Researcher: The target is Spore-associated protein A from Streptomyces.

Target sequence: MRRTLATAAALTLSFTGLGVATAPGAFAATAGASEYGCPGSLIDTYNTPASGEVWGQLRLYYSSANGGTNCAVLLAKKYYGKSHYMEVGINITGSSNNKLDYGAYSYYAGPVTVTSTNGHCIDLGGGEDNGGIWAGRSLKGVHCG

Starting minibinder: NEAEEAFEAIKKLIEKYAKSPEQQEFALKMLKIQYDVLKEQGNLTLEALERIATRIMDFLKGFEDVQ

Predicted structure:
């Protein structure tokens, strides 16, 4: 299949008693740390594409662990629940060490994580393809120290 | 059949222009996933494949620019 609700939501067994880390989608805006497998706390969101009809949302999480950890996911919105091509990526600006996740997904792509980010800018991006039409966004040199 | 020929042509471009085995693996997987999705949707056209190829080639060229 692909990264579906079932995989990420394995932590829904967040019957771990927290009740705050539950199904993606409706909880994407309200859930805290470790959402979609990202450590840390949500620090930014970006609609994809940047303008026009919104297809998805890039989410960026930060943890102070490991010299600063940045983690990204791309949530499906327009095609939520329908298998379609999704990709998300992150890297330290200037580095060729890109962390990418891509596939035929229904709910989200990611997580993708880079460490040792304190004092550096990061690049992140992602998008979706449906019917050969791409809708995505790329941000370069953001969240600099 | 035209789509299969286009797929193979794009695959050869990826193999020629990828700068490392890792980049080649990523790009070939991106191609295959998108091809299979289009086929399943009934949207496997040469125009769609051209758009995908352009994006993948830009990915390979943009390793310095990241995306």
């Amino acid at each position: 299949m692909r990264r579906t609700l079932a995989t990420a939501a394995a932590l829904t067994l967040s019957f771990t008693g927290l009740g705050v880390a539950t199904a993606p989608g409706a909880f994407a805006a309200t859930a805290g740390a470790s959402e979609y497998g990202c450590p840390g706390s949500l620090i930014d969101t970006y609609n994809t594409p940047a303008s026009g009809e919104v297809w998805g949302q890039l989410r960026l999480y930060y943890s102070s662990a490991n010299g600063g950890t940045n983690c990204a996911v791309l949530l499906a919105k327009k095609y939520y629940g329908k298998s379609h091509y999704m990709e998300v990526g992150i890297n330290i600006t200037g580095s060729s060490n890109n962390k990418l996740d891509y596939g035929a997904y229904s709910y989200y792509a990611g997580p993708v994580t880079v460490t040792s980010t304190n004092g550096h800018c990061i690049d992140l991006g992602g998008g979706e393809d449906n019917g050969g039409i791409w809708a995505g966004r790329s941000l370069k040199g953001v969240h600099c120290g | 059949n035209e789509a299969e020929e286009a797929f193979e042509a794009i695959k050869k471009l990826i193999e020629k222009y990828a700068k490392s085995p890792e980049q080649q693996e990523f790009a070939l997987k991106m191609l295959k996933i998108q091809y299979d999705v289009l086929k399943e949707q009934g949207n496997l056209t040469l125009e769609a494949l051209e758009r995908i190829a352009t994006r993948i080639m830009d990915f390979l060229k943009g390793f310095e620019d990241v995306q």

Modeller: All structures and binding effects here come from computation, not measurement.

Researcher: True or false: K29F, in the binder's second helix, would boost affinity for the target.

Modeller: False; predicted affinity goes down. The change trades a flexible positive side chain for an aromatic ring. Neither version settles into a reliable pose on the target, so no contact explains the drop, and the starting design remains the current lead.

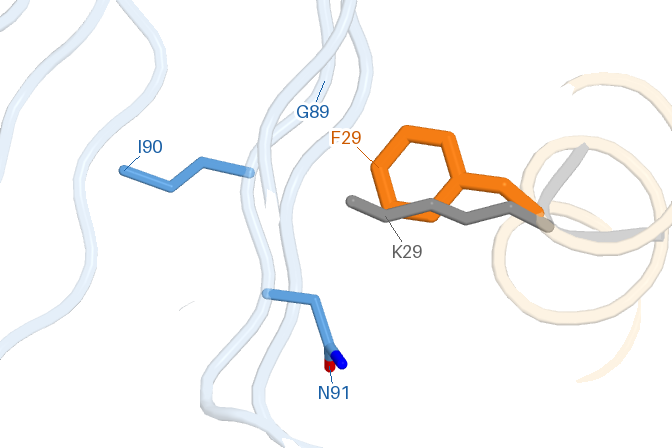
K29F near target G89, I90 and N91, with the old binder overlaid on the new pose, the old side chain gray, the new one orange and target residues blue. The close-ups each come from a single predicted structure, whose polar contacts are dashed; the discussion ignores those that don't recur across predictions.

Researcher: Is binding preserved in the N43Q variant?

Modeller: Yes, essentially preserved in the prediction. This binder loop position keeps its amide and gains a little reach. The placement on the target remains uncertain, and the change is not kept.

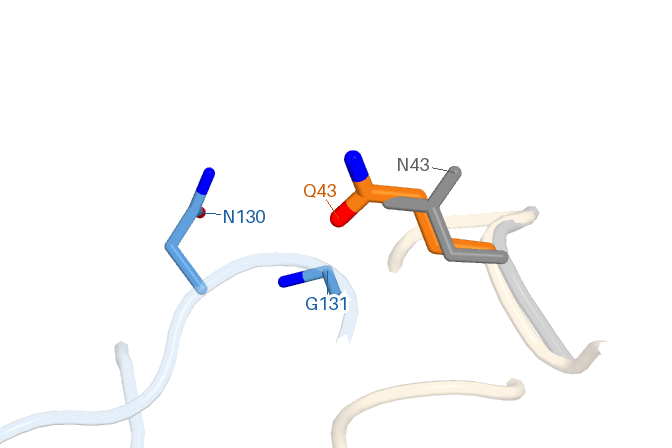
N43Q with target N130 and G131.

Researcher: How would R55K, in the binder's third helix, change engagement?

Modeller: It weakens predicted engagement. Lysine keeps the positive charge but lacks arginine's flat guanidinium group. That hints that charge alone is not enough, though neither design has a dependable pose to show why.

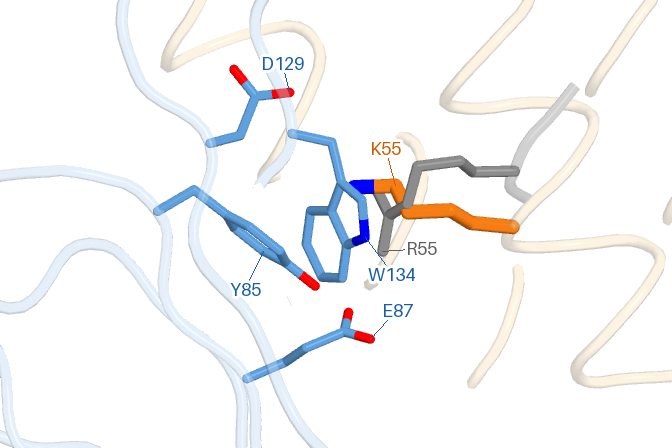
R55K with target Y85, E87, D129 and W134.

Researcher: Would you expect V66S to help the binder engage the target?

Modeller: No, modelled engagement seems unaffected. A small hydrophobic residue in the binder's tail becomes a small polar one, and the binding mode stays unresolved. The current lead keeps its valine.

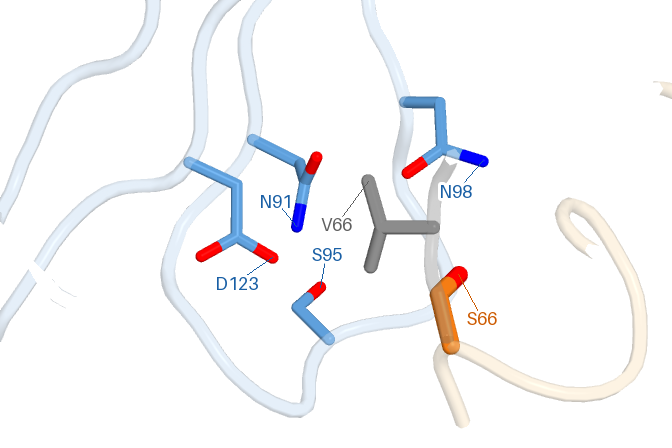
V66S with target N91, S95, N98 and D123.

Researcher: Were the binder to carry D65K, next door, how would it fare?

Modeller: Likely on par with the current lead, by prediction. Reversing this charge in the tail brings no clear docking position, and the aspartate stays.

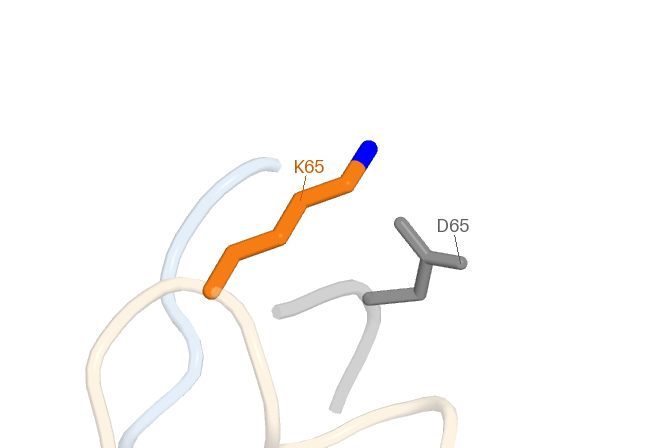
D65K, with the old binder overlaid on the new pose and no target residue close enough to draw.

Researcher: True or false: R55E would raise affinity.

Modeller: False; computed affinity falls. Unlike the charge reversal at binder position 65, this one has a cost. That suggests the arginine matters, although there are no trustworthy contacts to compare.

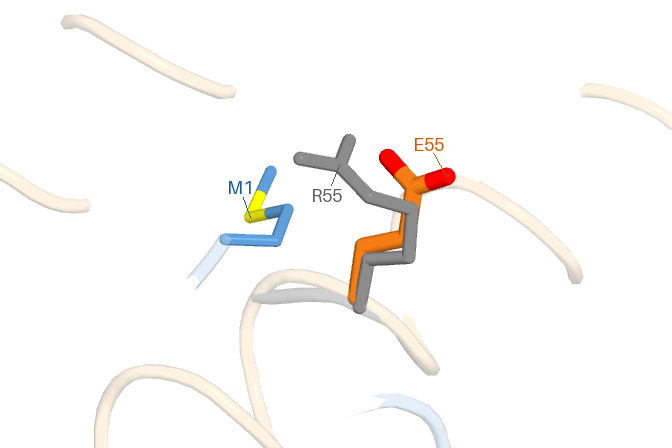
R55E near target M1, with the old binder overlaid on the new pose.

Researcher: Does binding hold up with F26Y+L38H+Q41A+R51Y?

Modeller: No, predicted binding is reduced. The binder's second helix gains a hydroxyl, swaps a leucine for a more polar ring and loses an amide, while its third loses a positive charge. With the changes bundled and the pose undetermined, none can be singled out.

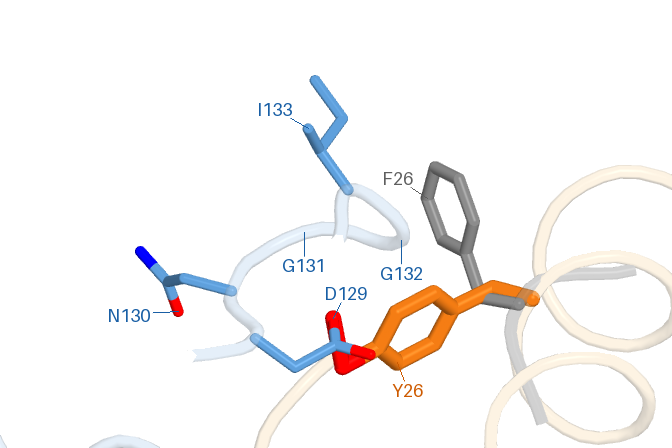
F26Y near target D129, N130, G131 and I133, with the old binder overlaid on the new pose.

Researcher: What would R55Y do to engagement?

Modeller: The prediction is that it weakens. Tyrosine offers a flat surface and can hydrogen-bond, but has no positive charge. Taken with the lysine result, this may mean the position needs both arginine's shape and its charge. The pose is still too uncertain to say.

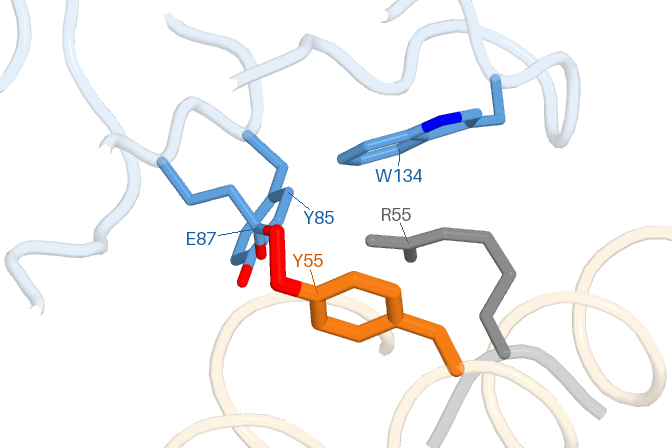
R55Y with target Y85, E87 and W134.

Researcher: Should Q34S+N43S+R51Y+R55P help?

Modeller: No, it is expected to hinder engagement. The binder's amides at 34 and 43 shrink to serines, both arginines in the third helix go, and proline tends to disrupt helices. Any of these could contribute, and no credible pose separates them.

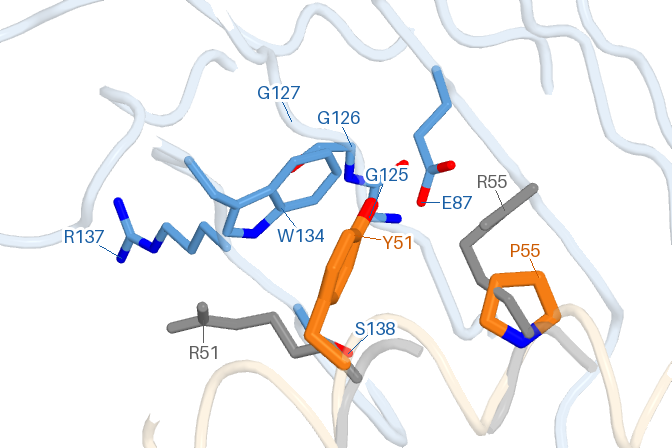
R51Y and R55P near target E87, W134, R137 and S138, with the old binder overlaid on the new pose.

Researcher: How would a binder carrying E25R+L38I+A48V+R55L compare with the current lead?

Modeller: Likely worse, according to the prediction. The variant reverses a charge, puts beta-branched residues into the second and third helices, and again removes binder R55. Its placement is unresolved, so the cause is too. The starting design is still the current lead.

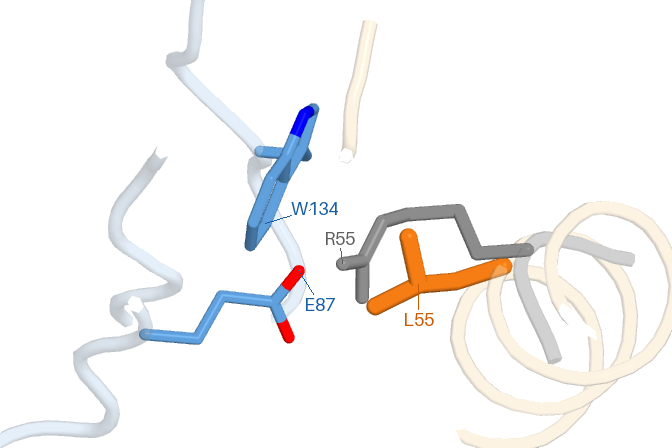
R55L with target E87 and W134.

Researcher: True or false: E64F, in the binder's tail, would boost affinity.

Modeller: True, predicted affinity goes up, and a well-defined pose appears. The new ring lies against target G89, I90, N91, D123, L124, G125 and K140, while the residue's backbone hydrogen-bonds to target S138.

Glycines have no side chain, so G89 and G125 probably leave a shallow floor on the target's strands that a flat ring can cover. The old glutamate would be costly to bury there, especially beside the acidic D123. E64F becomes the current lead.

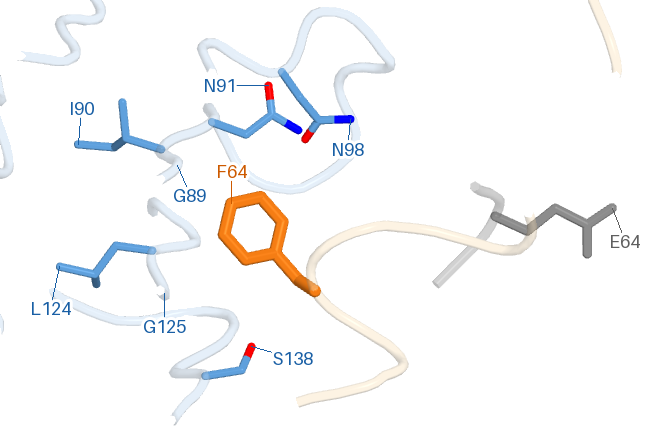
E64F with target G89, I90, N91, L124, G125 and S138, with the old binder overlaid on the new pose.

Researcher: Is binding preserved if that residue changes again, with F64M?

Modeller: No, modelled binding is reduced, and the pose becomes unreliable. Methionine is hydrophobic too, but narrow and flexible. I infer that the patch around target G89 and G125 favors a broad, rigid ring over hydrophobicity alone. Phenylalanine stays.

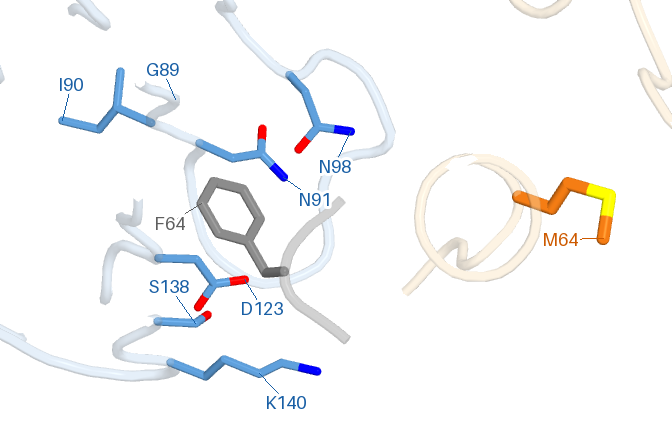
F64M near target G89, I90, N91, D123 and K140, with the variant overlaid on the earlier design's pose.

Researcher: How would R55F change the current lead's engagement?

Modeller: It greatly weakens predicted engagement. In the current lead, binder R55 forms a salt bridge with target E87 and rests against target W134. Phenylalanine could in principle pack against tryptophan, but it cannot pair with a carboxylate, and the variant has no settled pose.

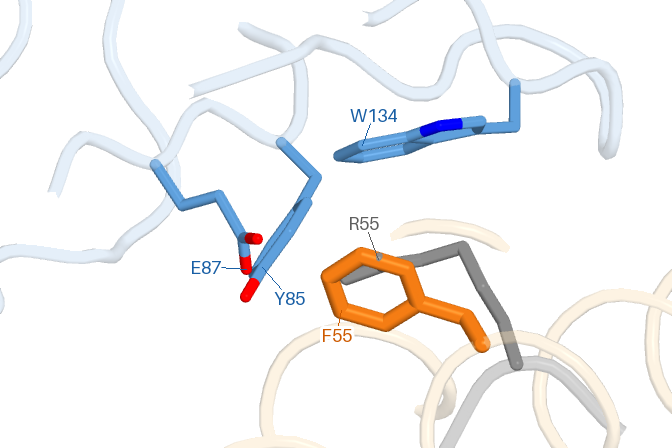
R55F with target Y85, E87 and W134.

Researcher: Would you expect R55K to help, now that the binder has F64?

Modeller: No, it should hinder engagement severely; the prediction loses its defined pose. Lysine retains the charge that suits target E87, but has less reach and no flat end to lay against W134. Arginine's ability to serve both partners is the likely difference.

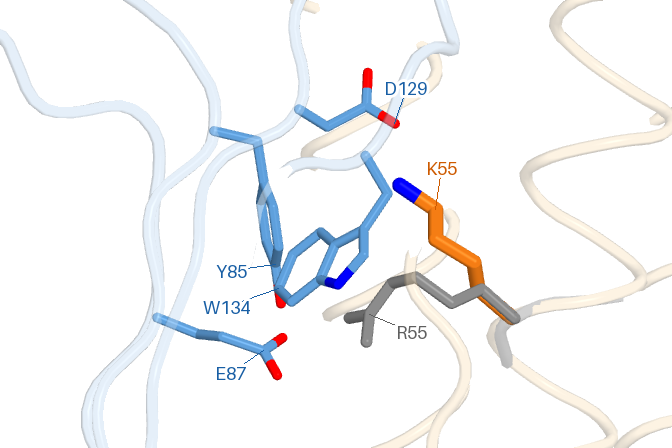
R55K near target Y85, E87, D129 and W134, with the variant overlaid on the earlier design's pose.

Researcher: Were the binder to carry R51Y on its own, how would it fare?

Modeller: Far worse than the current lead, by prediction. Binder R51, one helical turn from R55, packs against target I133. With tyrosine, the binder no longer docks convincingly. A stiff ring may fit poorly where a long, flexible chain lies comfortably, though losing the charge could also matter.

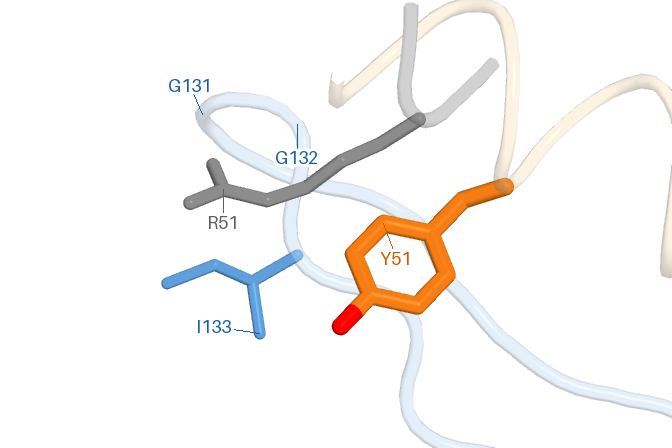
R51Y with target G131, G132 and I133.

Researcher: True or false: R51V would improve affinity.

Modeller: False; computed affinity goes down, though less than with tyrosine. The pose survives, but valine loses the packing on target I133 and only grazes D129, G132 and W134. It seems small enough to fit but too short to replace arginine, which stays.

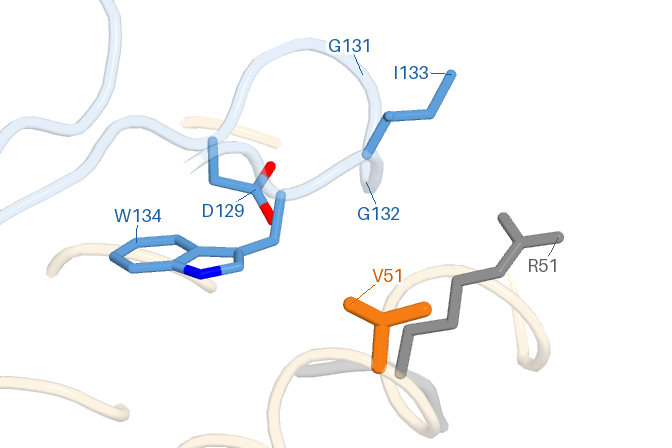
R51V with target D129, G132, I133 and W134.

Researcher: Does the R55Q variant preserve binding?

Modeller: No, predicted binding is sharply reduced, and the pose is again in doubt. Glutamine can donate hydrogen bonds, but it is shorter and neutral, so it cannot reproduce the salt bridge to target E87. Like the other replacements here, it lacks arginine's combination of length, flatness and positive charge.

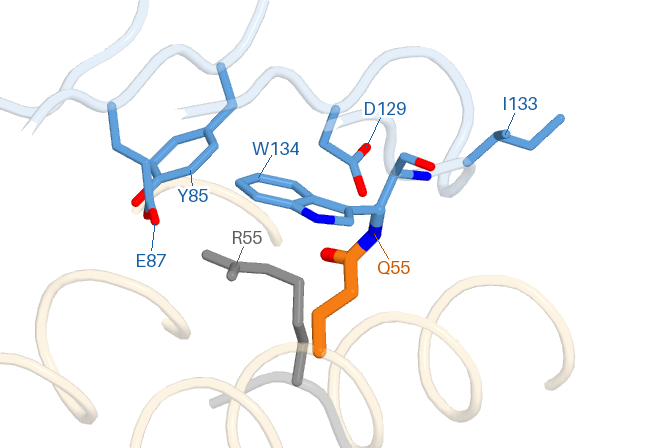
R55Q with target Y85, E87, D129 and W134.

Researcher: How would F26I, in the binder's second helix, affect engagement?

Modeller: It greatly strengthens predicted engagement. Both residues pack against target Y102, while at the binder's far end Q67 gains a hydrogen bond to target E87. The smaller isoleucine may let the helix seat better, but the contacts do not fully explain so large a gain. F26I joins E64F in the current lead.

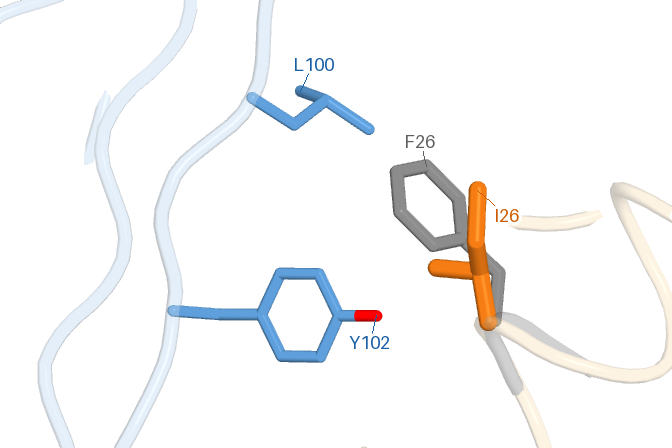
F26I with target L100 and Y102.

Researcher: Would you expect Q34L+N43Q+I52V+V66H to help?

Modeller: Yes, it is predicted to help, and the whole set is kept. Binder L34 retains glutamine's contact with target Y85 and adds D129; a nonpolar side chain plausibly suits that tyrosine ring. Q43 still touches target G131 and now hydrogen-bonds to its backbone. V52, like the isoleucine before it, only brushes target D129. H66 hydrogen-bonds to target E87 and packs against W134, where valine had no consistent contact.

Other contacts shift too. Binder V37 picks up target H84, R51 picks up G132, and R55 gives up its salt bridge to E87 and pairs with D129. Binder F59 loses target L100, and F63 loses G125. No single change can take the credit, and N43Q alone made no clear difference in the starting design.

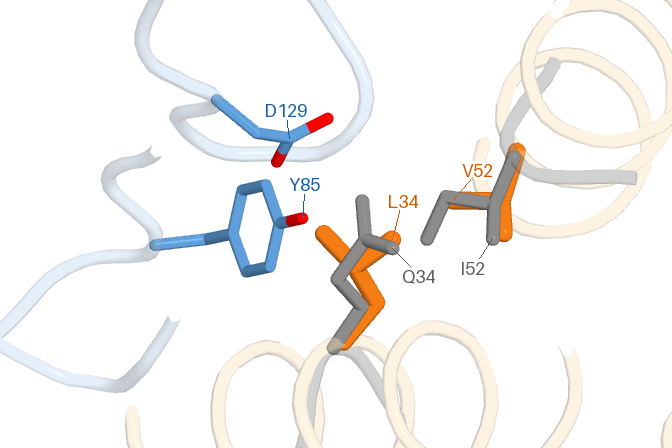
Q34L and I52V with target Y85 and D129.

Researcher: Which design comes out best overall?

Modeller: The one carrying F26I+Q34L+N43Q+I52V+E64F+V66H. It is predicted to bind far better than the start, with a confidently modelled interface.

Final sequence: NEAEEAFEAIKKLIEKYAKSPEQQEIALKMLKILYDVLKEQGQLTLEALERVATRIMDFLKGFFDHQ

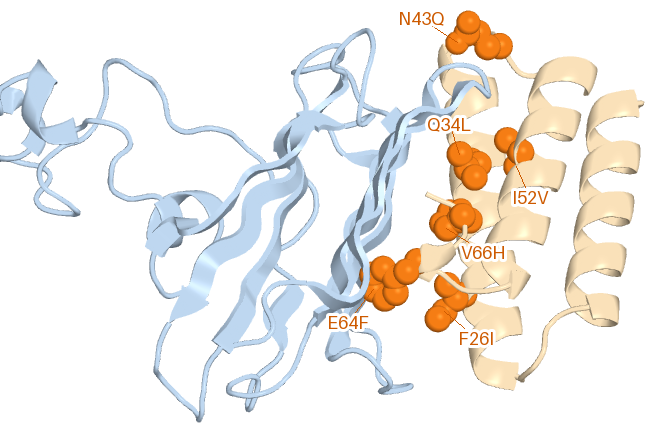
The final complex, with the target pale blue, the binder pale orange and side chains that differ from the start as orange spheres.

Researcher: What does this target want from a binder?

Modeller: The predictions favor an aromatic ring at binder position 64, covering the strands around target G89 and G125, with binder F63 alongside on E87, V88, G89 and L100. The rest of the tail supplies polar partners: D65 pairs with target K140, and H66 and Q67 hydrogen-bond to target E87.

Along the second helix, they favor mostly aliphatic packing. Binder I26, K29, M30 and I33 gather around target Y102, while I33, L34 and V37 together cover Y85, H84 and A104. Binder Q41 and Q43 offer amides to the backbone of target G131. Of these positions, 26 has the clearest support, with isoleucine well ahead of phenylalanine.

In the third helix, they favor arginine at both 51 and 55, the first packing against target G132 and I133, the second against W134 with an acidic partner, finally D129.

They argue against glutamate or methionine at binder position 64, tyrosine or valine at 51, phenylalanine at 29 at least in the starting design, and every replacement tried for R55, even lysine.